Redesigning a nanobody against an immunity protein

The target is an Immunity protein 45 domain-containing protein from Gammaproteobacteria.

Target sequence: MAKWQKLIEFKQDTIRLGAVLRLPAQYPYESVVEFMVFEPNDSCYGLGLMVRSGYKAGLTLVILPLESQPTNQRGLSTQWLITNWQKWVYPNCPVKQVWINEWPKKPKLPK

Starting nanobody, numbered sequentially along the chain: QVQLQESGGGLVQAGGSLRLSCTVSGRTDRLIALGWFRQAAGKGREFVAAMSWQDGSTYHTDSVKGRFTISKDSAKNTMYLQMNSLKPEDTAVYYCAHIRTASFNYSEELATNWGQGTQVTVSS

Backbone model:
């Protein structure tokens, strides 16, 4: 199982596609929600976050602005995400309560 | 390329009601959320209410909770704002906007497209 760590303690400059954020939440989500970094395929904007868990799984949470991505890199800027969490992502949860797992589990075919 | 058009504003006595409409056209297949903002004369634009277009969830600013109700008619691509128990401080130009978030922080910086606005005037 890949390791969960606090987002505010995450030391990499960028967060990759498929990374999962896990955090406490409230209605309309369950008491814990996960967001996943995804590619929205819109060159006018940066990456997006989608709901990965629960009854809202598959819905887009937000499409982030271009400034959320570093120049010449694929990924979501860690510092931008931390700094802009309250405005752009989910103000009902302080960013210090957010966990990240960039490598949630390498998929293997079931036996 | 989403276009937004408000209607339904006007002059009303305090305690009265109005229903605003926002009709959406253009690229409507990827709407995330629509919201109402308002701007009183000499003031900044403030958030009023929003609705997720994906799941129908709503959020209202505290000053309008219980008085304003946001709803939609998906077949007509139209969002409504039912404004009841109107007060003179509700006087403003009301704007609808497309917002690229379904979170509950609907600040105007997250809006990507705006209508032209409709005036609501509440007399005492």
């Amino acid at each position: 199982m890949a390791k969960w760590q606090k987002l505010i303690e995450f030391k990499q400059d960028t967060i990759r596609l498929g990374a999962v954020l896990r955090l406490p939440a409230q209605y309309p989500y369950e008491s814990v929600v996960e967001f996943m970094v995804f590619e929205p395929n819109d060159s006018c904007y940066g990456l997006g976050l989608m709901v990965r868990s629960g009854y809202k799984a598959g819905l887009t949470l937000v499409i982030l602005p271009l400034e959320s991505q570093p120049t010449n890199q694929r990924g979501l800027s860690t510092q931008w995400l931390i700094t802009n969490w309250q405005k752009w992502v989910y103000p009902n949860c302080p960013v210090k309560q957010v966990w990240i797992n960039e490598w949630p589990k390498k998929p293997k075919l079931p036996k | 390329q989403v276009q937004l058009q408000e209607s339904g504003g006007g002059l009303v006595q305090a305690g009265g009601s109005l229903r605003l409409s926002c009709t959406v056209s253009g690229r409507t297949d990827r709407l995330i959320a629509l919201g109402w903002f308002r701007q009183a004369a000499g003031k900044g634009r403030e958030f009023v209410a929003a609705m997720s277009w994906q799941d129908g969830s709503t959020y209202h600013t505290d000053s309008v909770k219980g008085r304003f109700t946001i709803s939609k008619d998906s077949a007509k691509n139209t969002m409504y704002l039912q404004m009841n128990s109107l007060k003179p401080e509700d006087t403003a130009v009301y704007y609808c906007a497309h917002i690229r978030t379904a979170s509950f922080n609907y600040s105007e910086e997250l809006a990507t497209n705006w209508g032209q606005g409709t005036q609501v005037t509440v007399s005492s």

All structures and binding effects described here come from computation, not measurement.

What does E109D do to the starting design, our first reference? The binder's Glu109, in CDR3, rests against the target's Lys87. The change is predicted to be tolerated, with no clear gain or loss. The shorter aspartate keeps that contact and forms a salt bridge with the lysine, but the reference stays as it is.

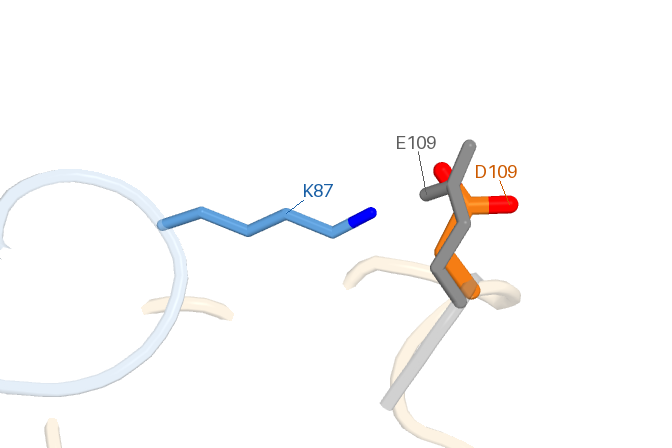
E109D beside the target's Lys87, with the old side chain gray, the new one orange and target residues blue. These views use one predicted model apiece and draw its polar contacts as dashes; the discussion ignores those that don't recur across predictions.

How does T112S fare, removing a methyl group from a CDR3 threonine that leans on the target's Tyr45? It is predicted to be advantageous and becomes the reference. Serine only grazes Tyr45, while the binder's Arg100 gains a hydrogen bond to the backbone of the target's Ile63. The smaller residue may let the loop settle differently.

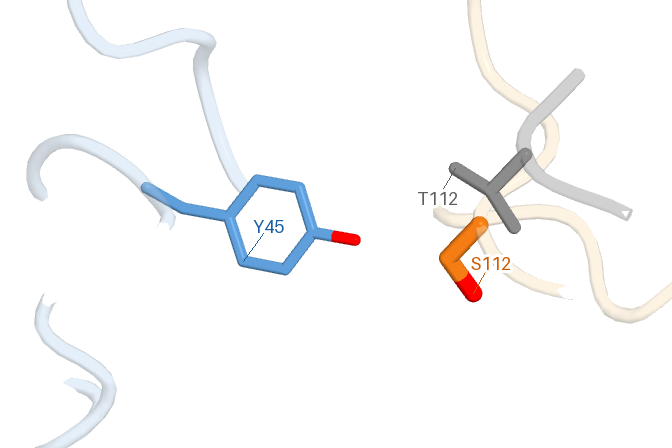
T112S and the target's Tyr45.

What about A102L, where the CDR3 alanine makes a backbone-to-backbone hydrogen bond with the target's Leu61? This change is predicted to be damaging and is dropped. Leucine keeps the bond and touches the target's Leu59 and Leu61, but the binder's Arg100 loses some of its hold on Ile63, and its Ser103 loses a hydrogen bond to Val89. Fitting a branched, nonpolar side chain here probably disturbs the neighbors.

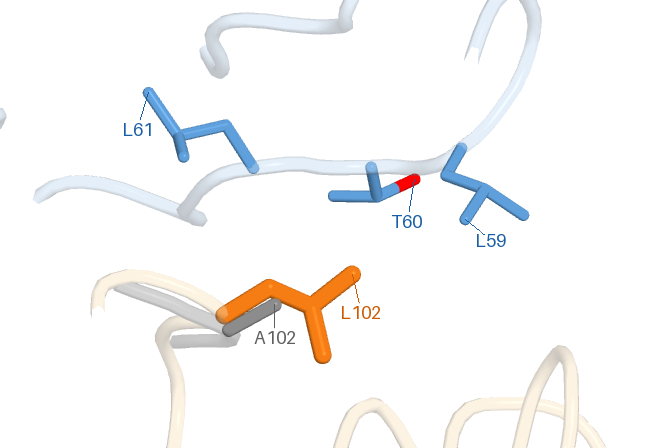
A102L with the target's Leu59, Thr60 and Leu61.

How does CDR2 respond to Q54M/D55N? Both original residues touch the target's Leu59; Gln54 also hydrogen-bonds to the backbone of Thr60, and Asp55 forms a salt bridge with Lys56. The pair is predicted to be damaging, so the reference stands. Met54 still meets Leu59 and Asn55 touches Lys56, but the hydrogen bond and salt bridge are gone. Either loss could be responsible.

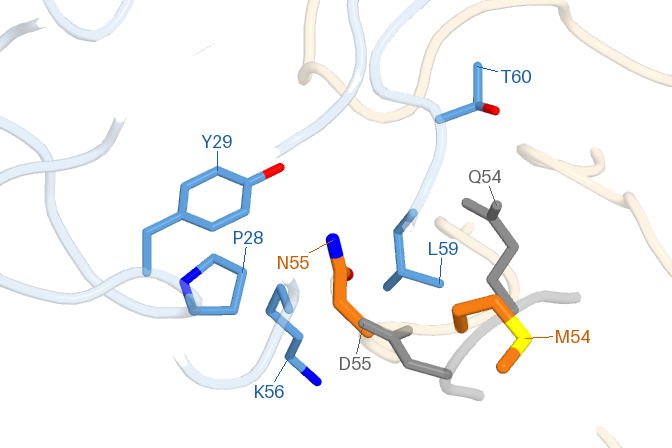
Q54M/D55N near the target's Lys56, Leu59 and Thr60.

What happens with two tyrosines, I32Y/L110Y? Ile32 in CDR1 lies against the target's Thr60 and Ile63, and Leu110 in CDR3 against its Trp88. Together the changes are predicted to be damaging, and neither is kept. The tyrosines preserve those contacts, and Tyr110 adds a hydrogen bond to the backbone of the target's Lys87, so the contacts do not explain the result.

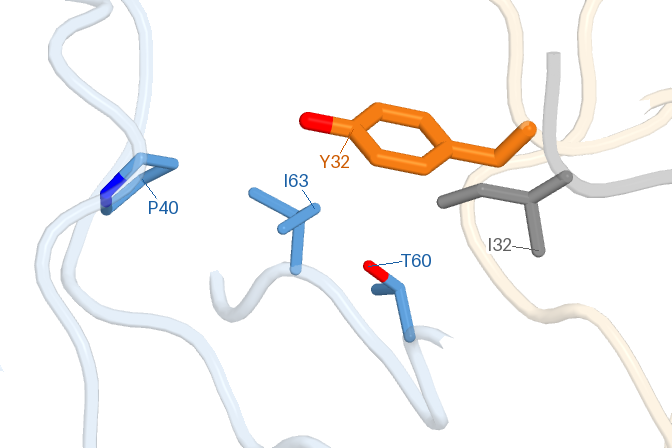
I32Y with the target's Pro40, Thr60 and Ile63.

What follows from S103D, which charges a CDR3 position that hydrogen-bonds to the backbone of the target's Val89? Aspartate is predicted to be tolerated, leaving the reference unchanged. It gives up the bond and only brushes the target's Tyr29 and Leu61, which suggests that this bond is dispensable.

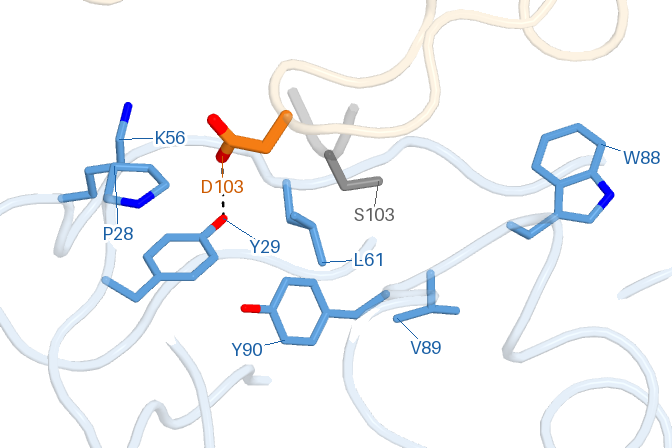
S103D among target residues including Tyr29, Leu61 and Val89.

What is the effect of R100Y? The binder's Arg100, in CDR3, touches the target's Tyr45, Ile63 and Trp88, and bonds to the Ile63 backbone through both its own backbone and its side chain. The swap is predicted to be damaging and is set aside. Tyrosine keeps the backbone pairing and the Tyr45 contact, even adding a hydrogen bond there, but loses the rest. A rigid ring may be unable to follow arginine's path in this pose.

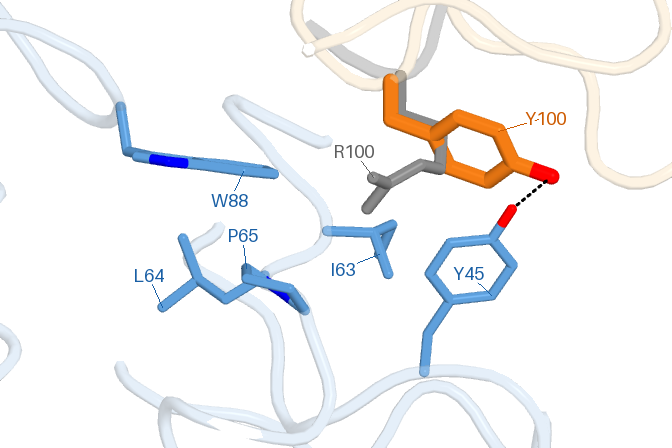
R100Y with the target's Tyr45, Ile63 and Trp88.

And R100F, which puts a ring without a hydroxyl in place of that same arginine? Phenylalanine is likewise predicted to be damaging, and arginine stays. Only the Tyr45 contact and the backbone pairing with Ile63 survive, while the binder's Arg30 loses a hydrogen bond to the target's Pro40. Tyrosine's hydroxyl was therefore probably not the problem.

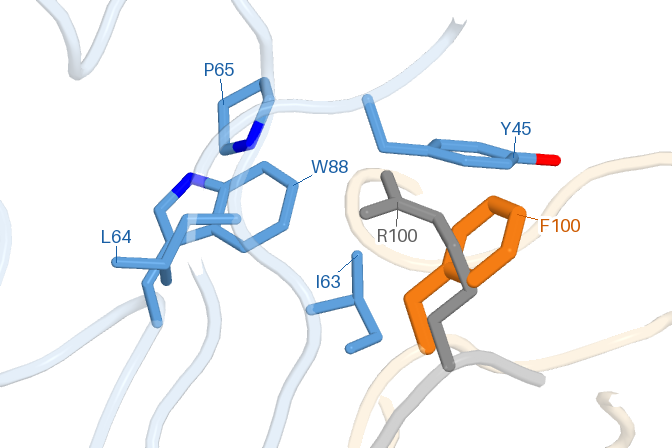
R100F with the target's Tyr45, Ile63 and Trp88.

How does R100Q compare, offering a flexible, neutral side chain to the target's Tyr45, Ile63 and Trp88? It too is predicted to be damaging and is not adopted. Glutamine reproduces the hydrogen bonding to Ile63 and touches Tyr45, but no longer lies against Ile63 or Trp88. Arginine's length or charge may therefore matter in this pose.

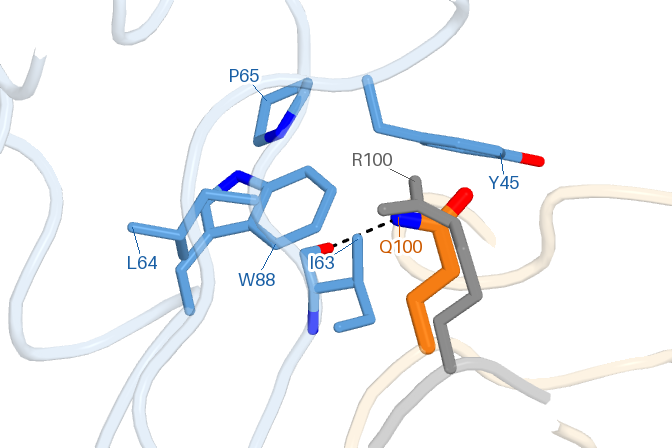
R100Q with the target's Tyr45, Ile63 and Trp88.

What does R100N/F104Y bring, replacing that arginine along with a CDR3 phenylalanine that has no steady target contact in the reference? The combination is predicted to be damaging and is discarded. Tyr104 hydrogen-bonds to the backbone of the target's Tyr27 and meets Pro28, Tyr90 and Asn92. However, Asn100 retains only the Tyr45 contact and the backbone pairing, and the binder's Ser103 lets go of Val89. The losses may outweigh the gains, though the two changes cannot be separated.

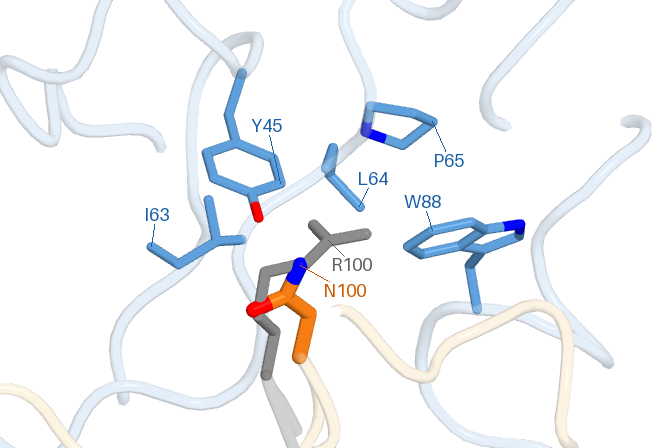
R100N with the target's Tyr45, Ile63 and Trp88.

What does A102N make of the alanine whose backbone pairs with the target's Leu61? Asparagine is predicted to be strongly advantageous, and it joins Ser112 in a new reference. It preserves the pairing, touches the target's Leu59 and hydrogen-bonds to the backbone of Thr60. The binder's Gln54 also gains a bond to Thr60, and Ser112 settles against Tyr45. Asparagine is close to leucine in size, so the likely difference is its amide, which can satisfy an exposed backbone group.

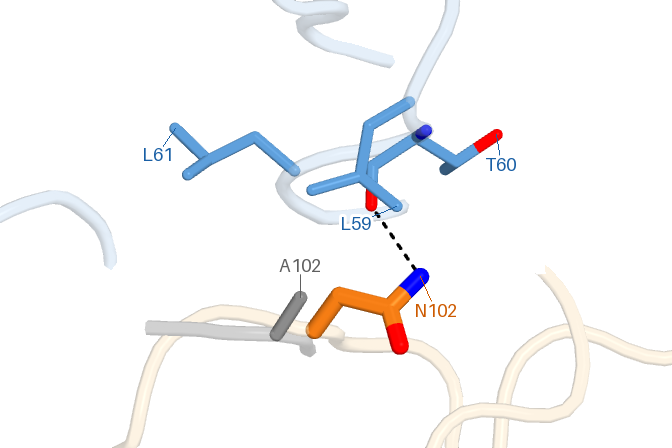
A102N with the target's Leu59, Thr60 and Leu61.

How does this reference take R100F/S112V? Both original residues touch the target's Tyr45, and Arg100 also lies against Ile63 and bonds to its backbone. The prediction is that the pair is damaging, so it is left behind. Phe100 and Val112 keep the nonpolar contacts, but arginine's side-chain bond disappears and the binder's Asp55 leaves the target's Leu59. This fits the earlier phenylalanine result without isolating valine's part.

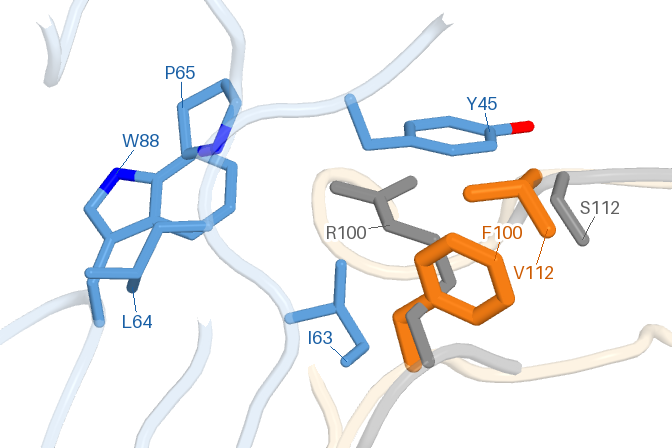
R100F/S112V near the target's Tyr45, Ile63 and Trp88.

What of S112E alone, at the serine resting on the target's Tyr45? Glutamate is predicted to be damaging, and serine remains. The new side chain touches Tyr45 and hydrogen-bonds to it, and the binder's Arg100 regains Trp88, while its Asp55 slips off Leu59. The contacts give no clear explanation, though the position may prefer something small and neutral.

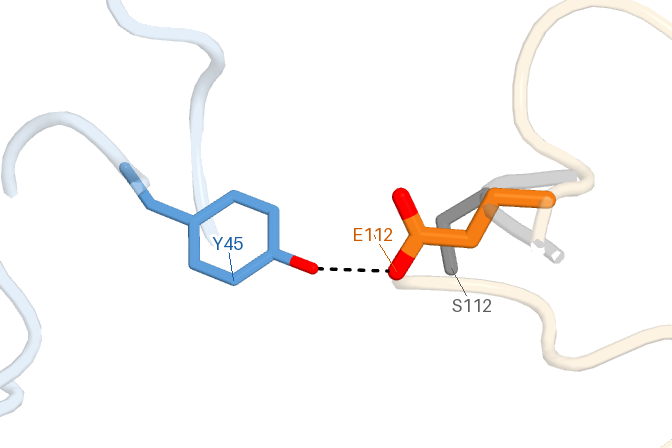
S112E beside the target's Tyr45, with the old binder laid onto the new pose.

Where does E109D/S112V lead? The binder's Glu109 now forms a salt bridge with the target's Lys87 and touches Trp88, while Ser112 meets Tyr45. This pair is predicted to be severely damaging and is rejected. Asp109 touches Lys87 without the bridge or the Trp88 contact, and Val112 has no steady partner. E109D was tolerated in the first round, so the cost may come from valine, the combination or the altered reference.

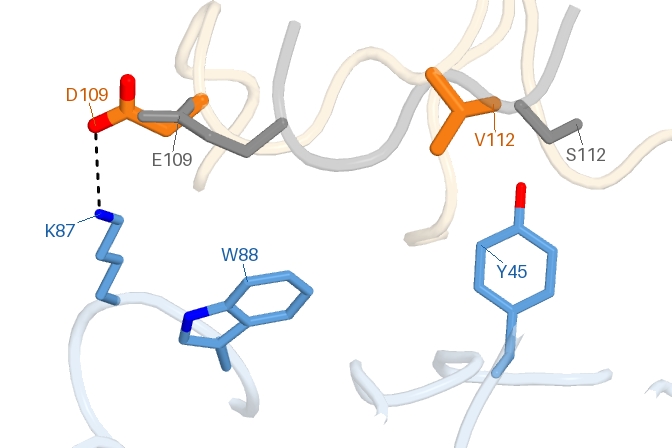
E109D/S112V with the target's Tyr45, Lys87 and Trp88.

What comes of R100M/N105V, replacing the arginine at the target's Tyr45 and Ile63 and a CDR3 asparagine that just grazes Lys87? Together they are predicted to be highly damaging, and the reference holds. Met100 keeps the nonpolar contacts and backbone pairing but lacks the side-chain bond, and Val105 meets the target's Pro91. The binder's Asn102 gains a bond to Tyr29, while Asp55 and Ser112 lose Leu59 and Tyr45. These shifts do not readily explain so large a drop.

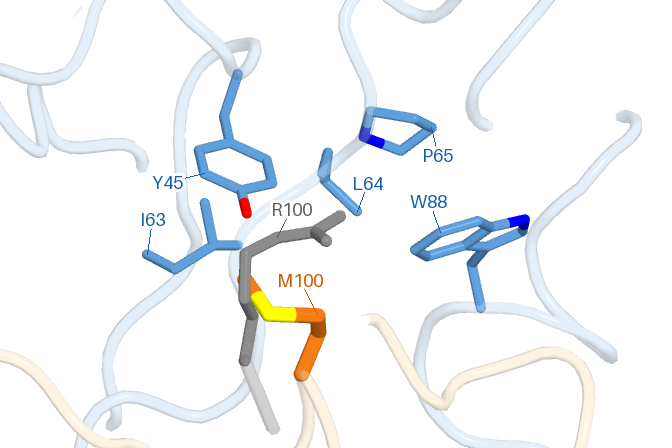
R100M with the target's Tyr45, Ile63 and Trp88.

What happens with Y59F/R100G? The binder's Tyr59, in CDR2, has no steady target contact, while Arg100 still holds the target's Tyr45 and Ile63. This round is predicted to be advantageous, and both changes enter the reference. The pose shifts: Phe59 skims the target's Pro28, and Gly100 skims Leu61 and Val62. In CDR1, Arg27 and Arg30 form salt bridges with the target's Asp42, although the binder's Asp29 also comes near that like charge. The binder's Ile32 leaves Ile63, Thr101 loses a bond to Leu61, and Glu109 loses its bridge to Lys87. Glycine's small size and flexibility may permit an arrangement that the larger replacements could not, but neither change is tested alone.

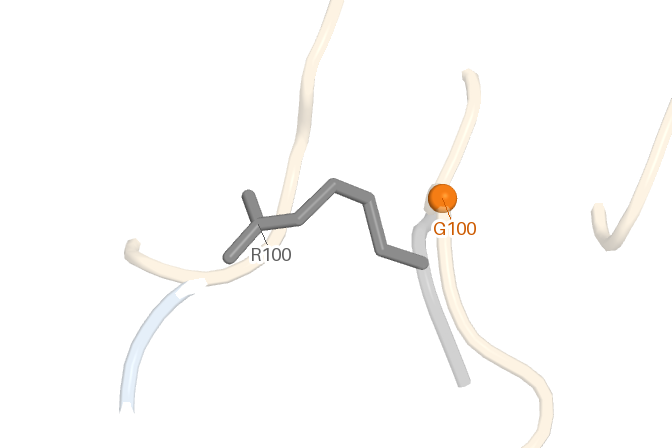
R100G, with the old binder laid onto the new pose and no target residue close enough to draw.

How does T101W play out, at a CDR3 threonine that now hydrogen-bonds to the backbone of the target's Val89? Tryptophan is predicted to be severely damaging and is not retained. The resulting pose is too uncertain for its contacts to be read. A plausible reason is that the large ring lacks room and cannot stand in for threonine's hydroxyl.

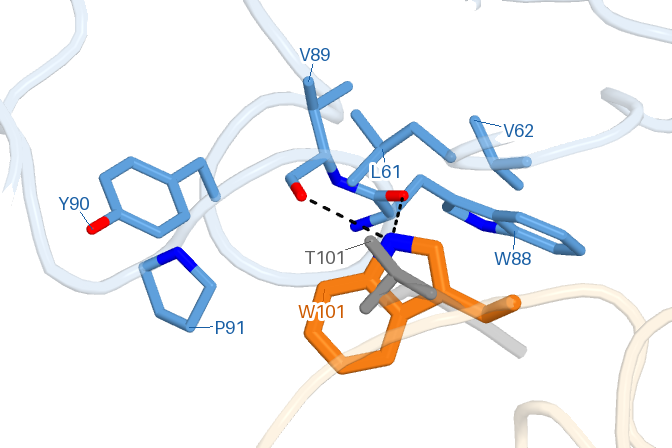
T101W among target residues including Leu61, Trp88 and Val89.

What about R27N/L110W, where the binder's Arg27 forms a salt bridge with the target's Asp42 and Leu110 lies against Lys87 and Pro91? Heavily damaging is the predicted verdict, and both are dropped. Asn27 hardly reaches Asp42, and Trp110 trades Pro91 for Trp88. The binder's Asp29 moves away from Asp42, but Arg30 and Gln54 lose hydrogen bonds to Pro40 and Thr60. The missing charge, the added bulk or both may unsettle the pose.

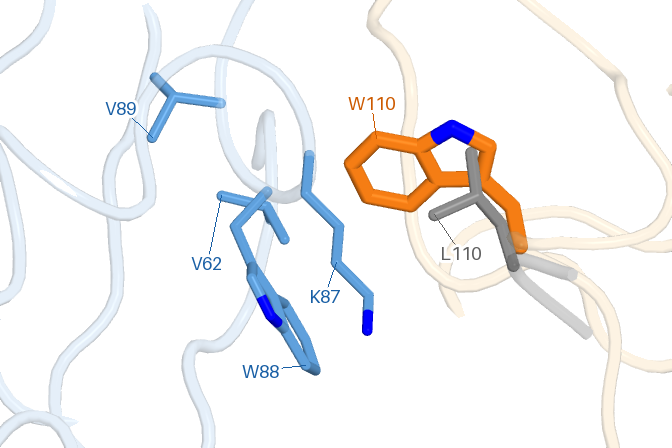
L110W near the target's Lys87 and Trp88, with the old binder laid onto the new pose.

How does S52E/G100P fare? Ser52 in CDR2 lightly touches the target's Leu59, as Gly100 does Leu61 and Val62. The two changes are predicted to be very damaging, leaving the reference in place. Glu52 finds no steady partner, while Pro100 also brushes the target's Ile63 and Trp88. The binder's Thr101 gains a bond to Trp88, but Gln54 loses bonds to Gly58 and Thr60. Proline may restrict the loop, or glutamate may disturb CDR2.

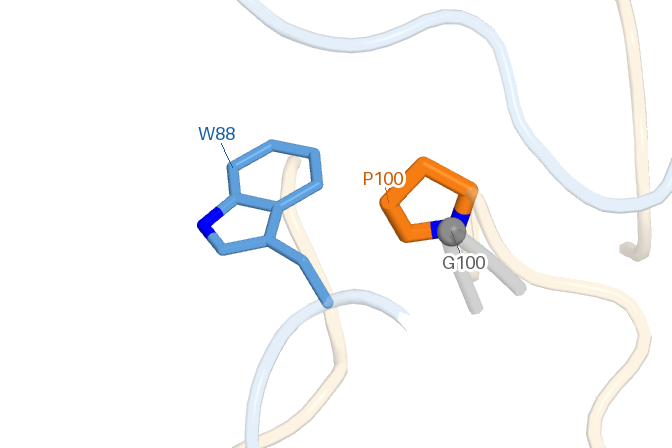
G100P beside the target's Trp88.

The best design overall carries Y59F/R100G/A102N/T112S and is predicted to bind far better than the start, with a confidently modelled interface.

Final sequence: QVQLQESGGGLVQAGGSLRLSCTVSGRTDRLIALGWFRQAAGKGREFVAAMSWQDGSTFHTDSVKGRFTISKDSAKNTMYLQMNSLKPEDTAVYYCAHIGTNSFNYSEELASNWGQGTQVTVSS

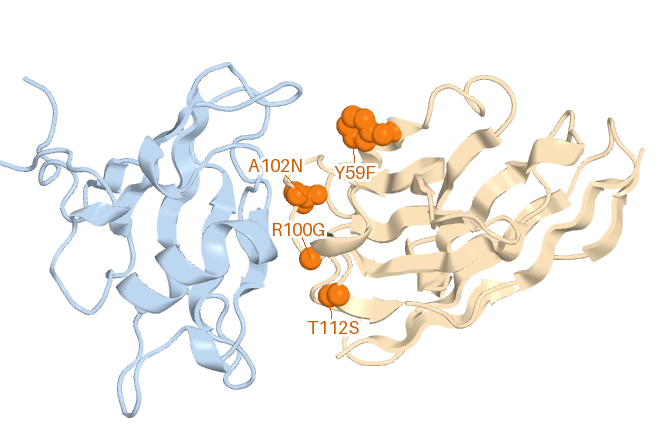
The final complex, with the target pale blue, the binder pale orange and the side chains that differ from the start as orange spheres.

What, then, does this target want? The predictions favor polar partners for its backbone from Gly58 to Leu61, above all asparagine at binder position 102, supported by Gln54. They favor complementary charges, with the binder's Asp55 facing the target's Lys56, and Arg27 and Arg30 facing Asp42, although these residues are never tested singly. In CDR3, the modelled interface uses Thr101 to bond to the target's Val89, Phe104 to cover Pro28, Tyr29 and Leu59, and Leu110 to meet Lys87 and Pro91. Small residues are favored at 112, as serine, and at 100, where glycine accompanied by Phe59 is the only replacement to surpass arginine.

The predictions argue against leucine at 102, tryptophan at 101, glutamate at 112 and aromatic rings at 100. With less certainty, since they come only in paired changes, they also disfavor rings at 110, proline at 100 and removing the polar groups at 54 and 55. An added contact often brings no predicted gain, so each change is best judged by what happens across the whole interface.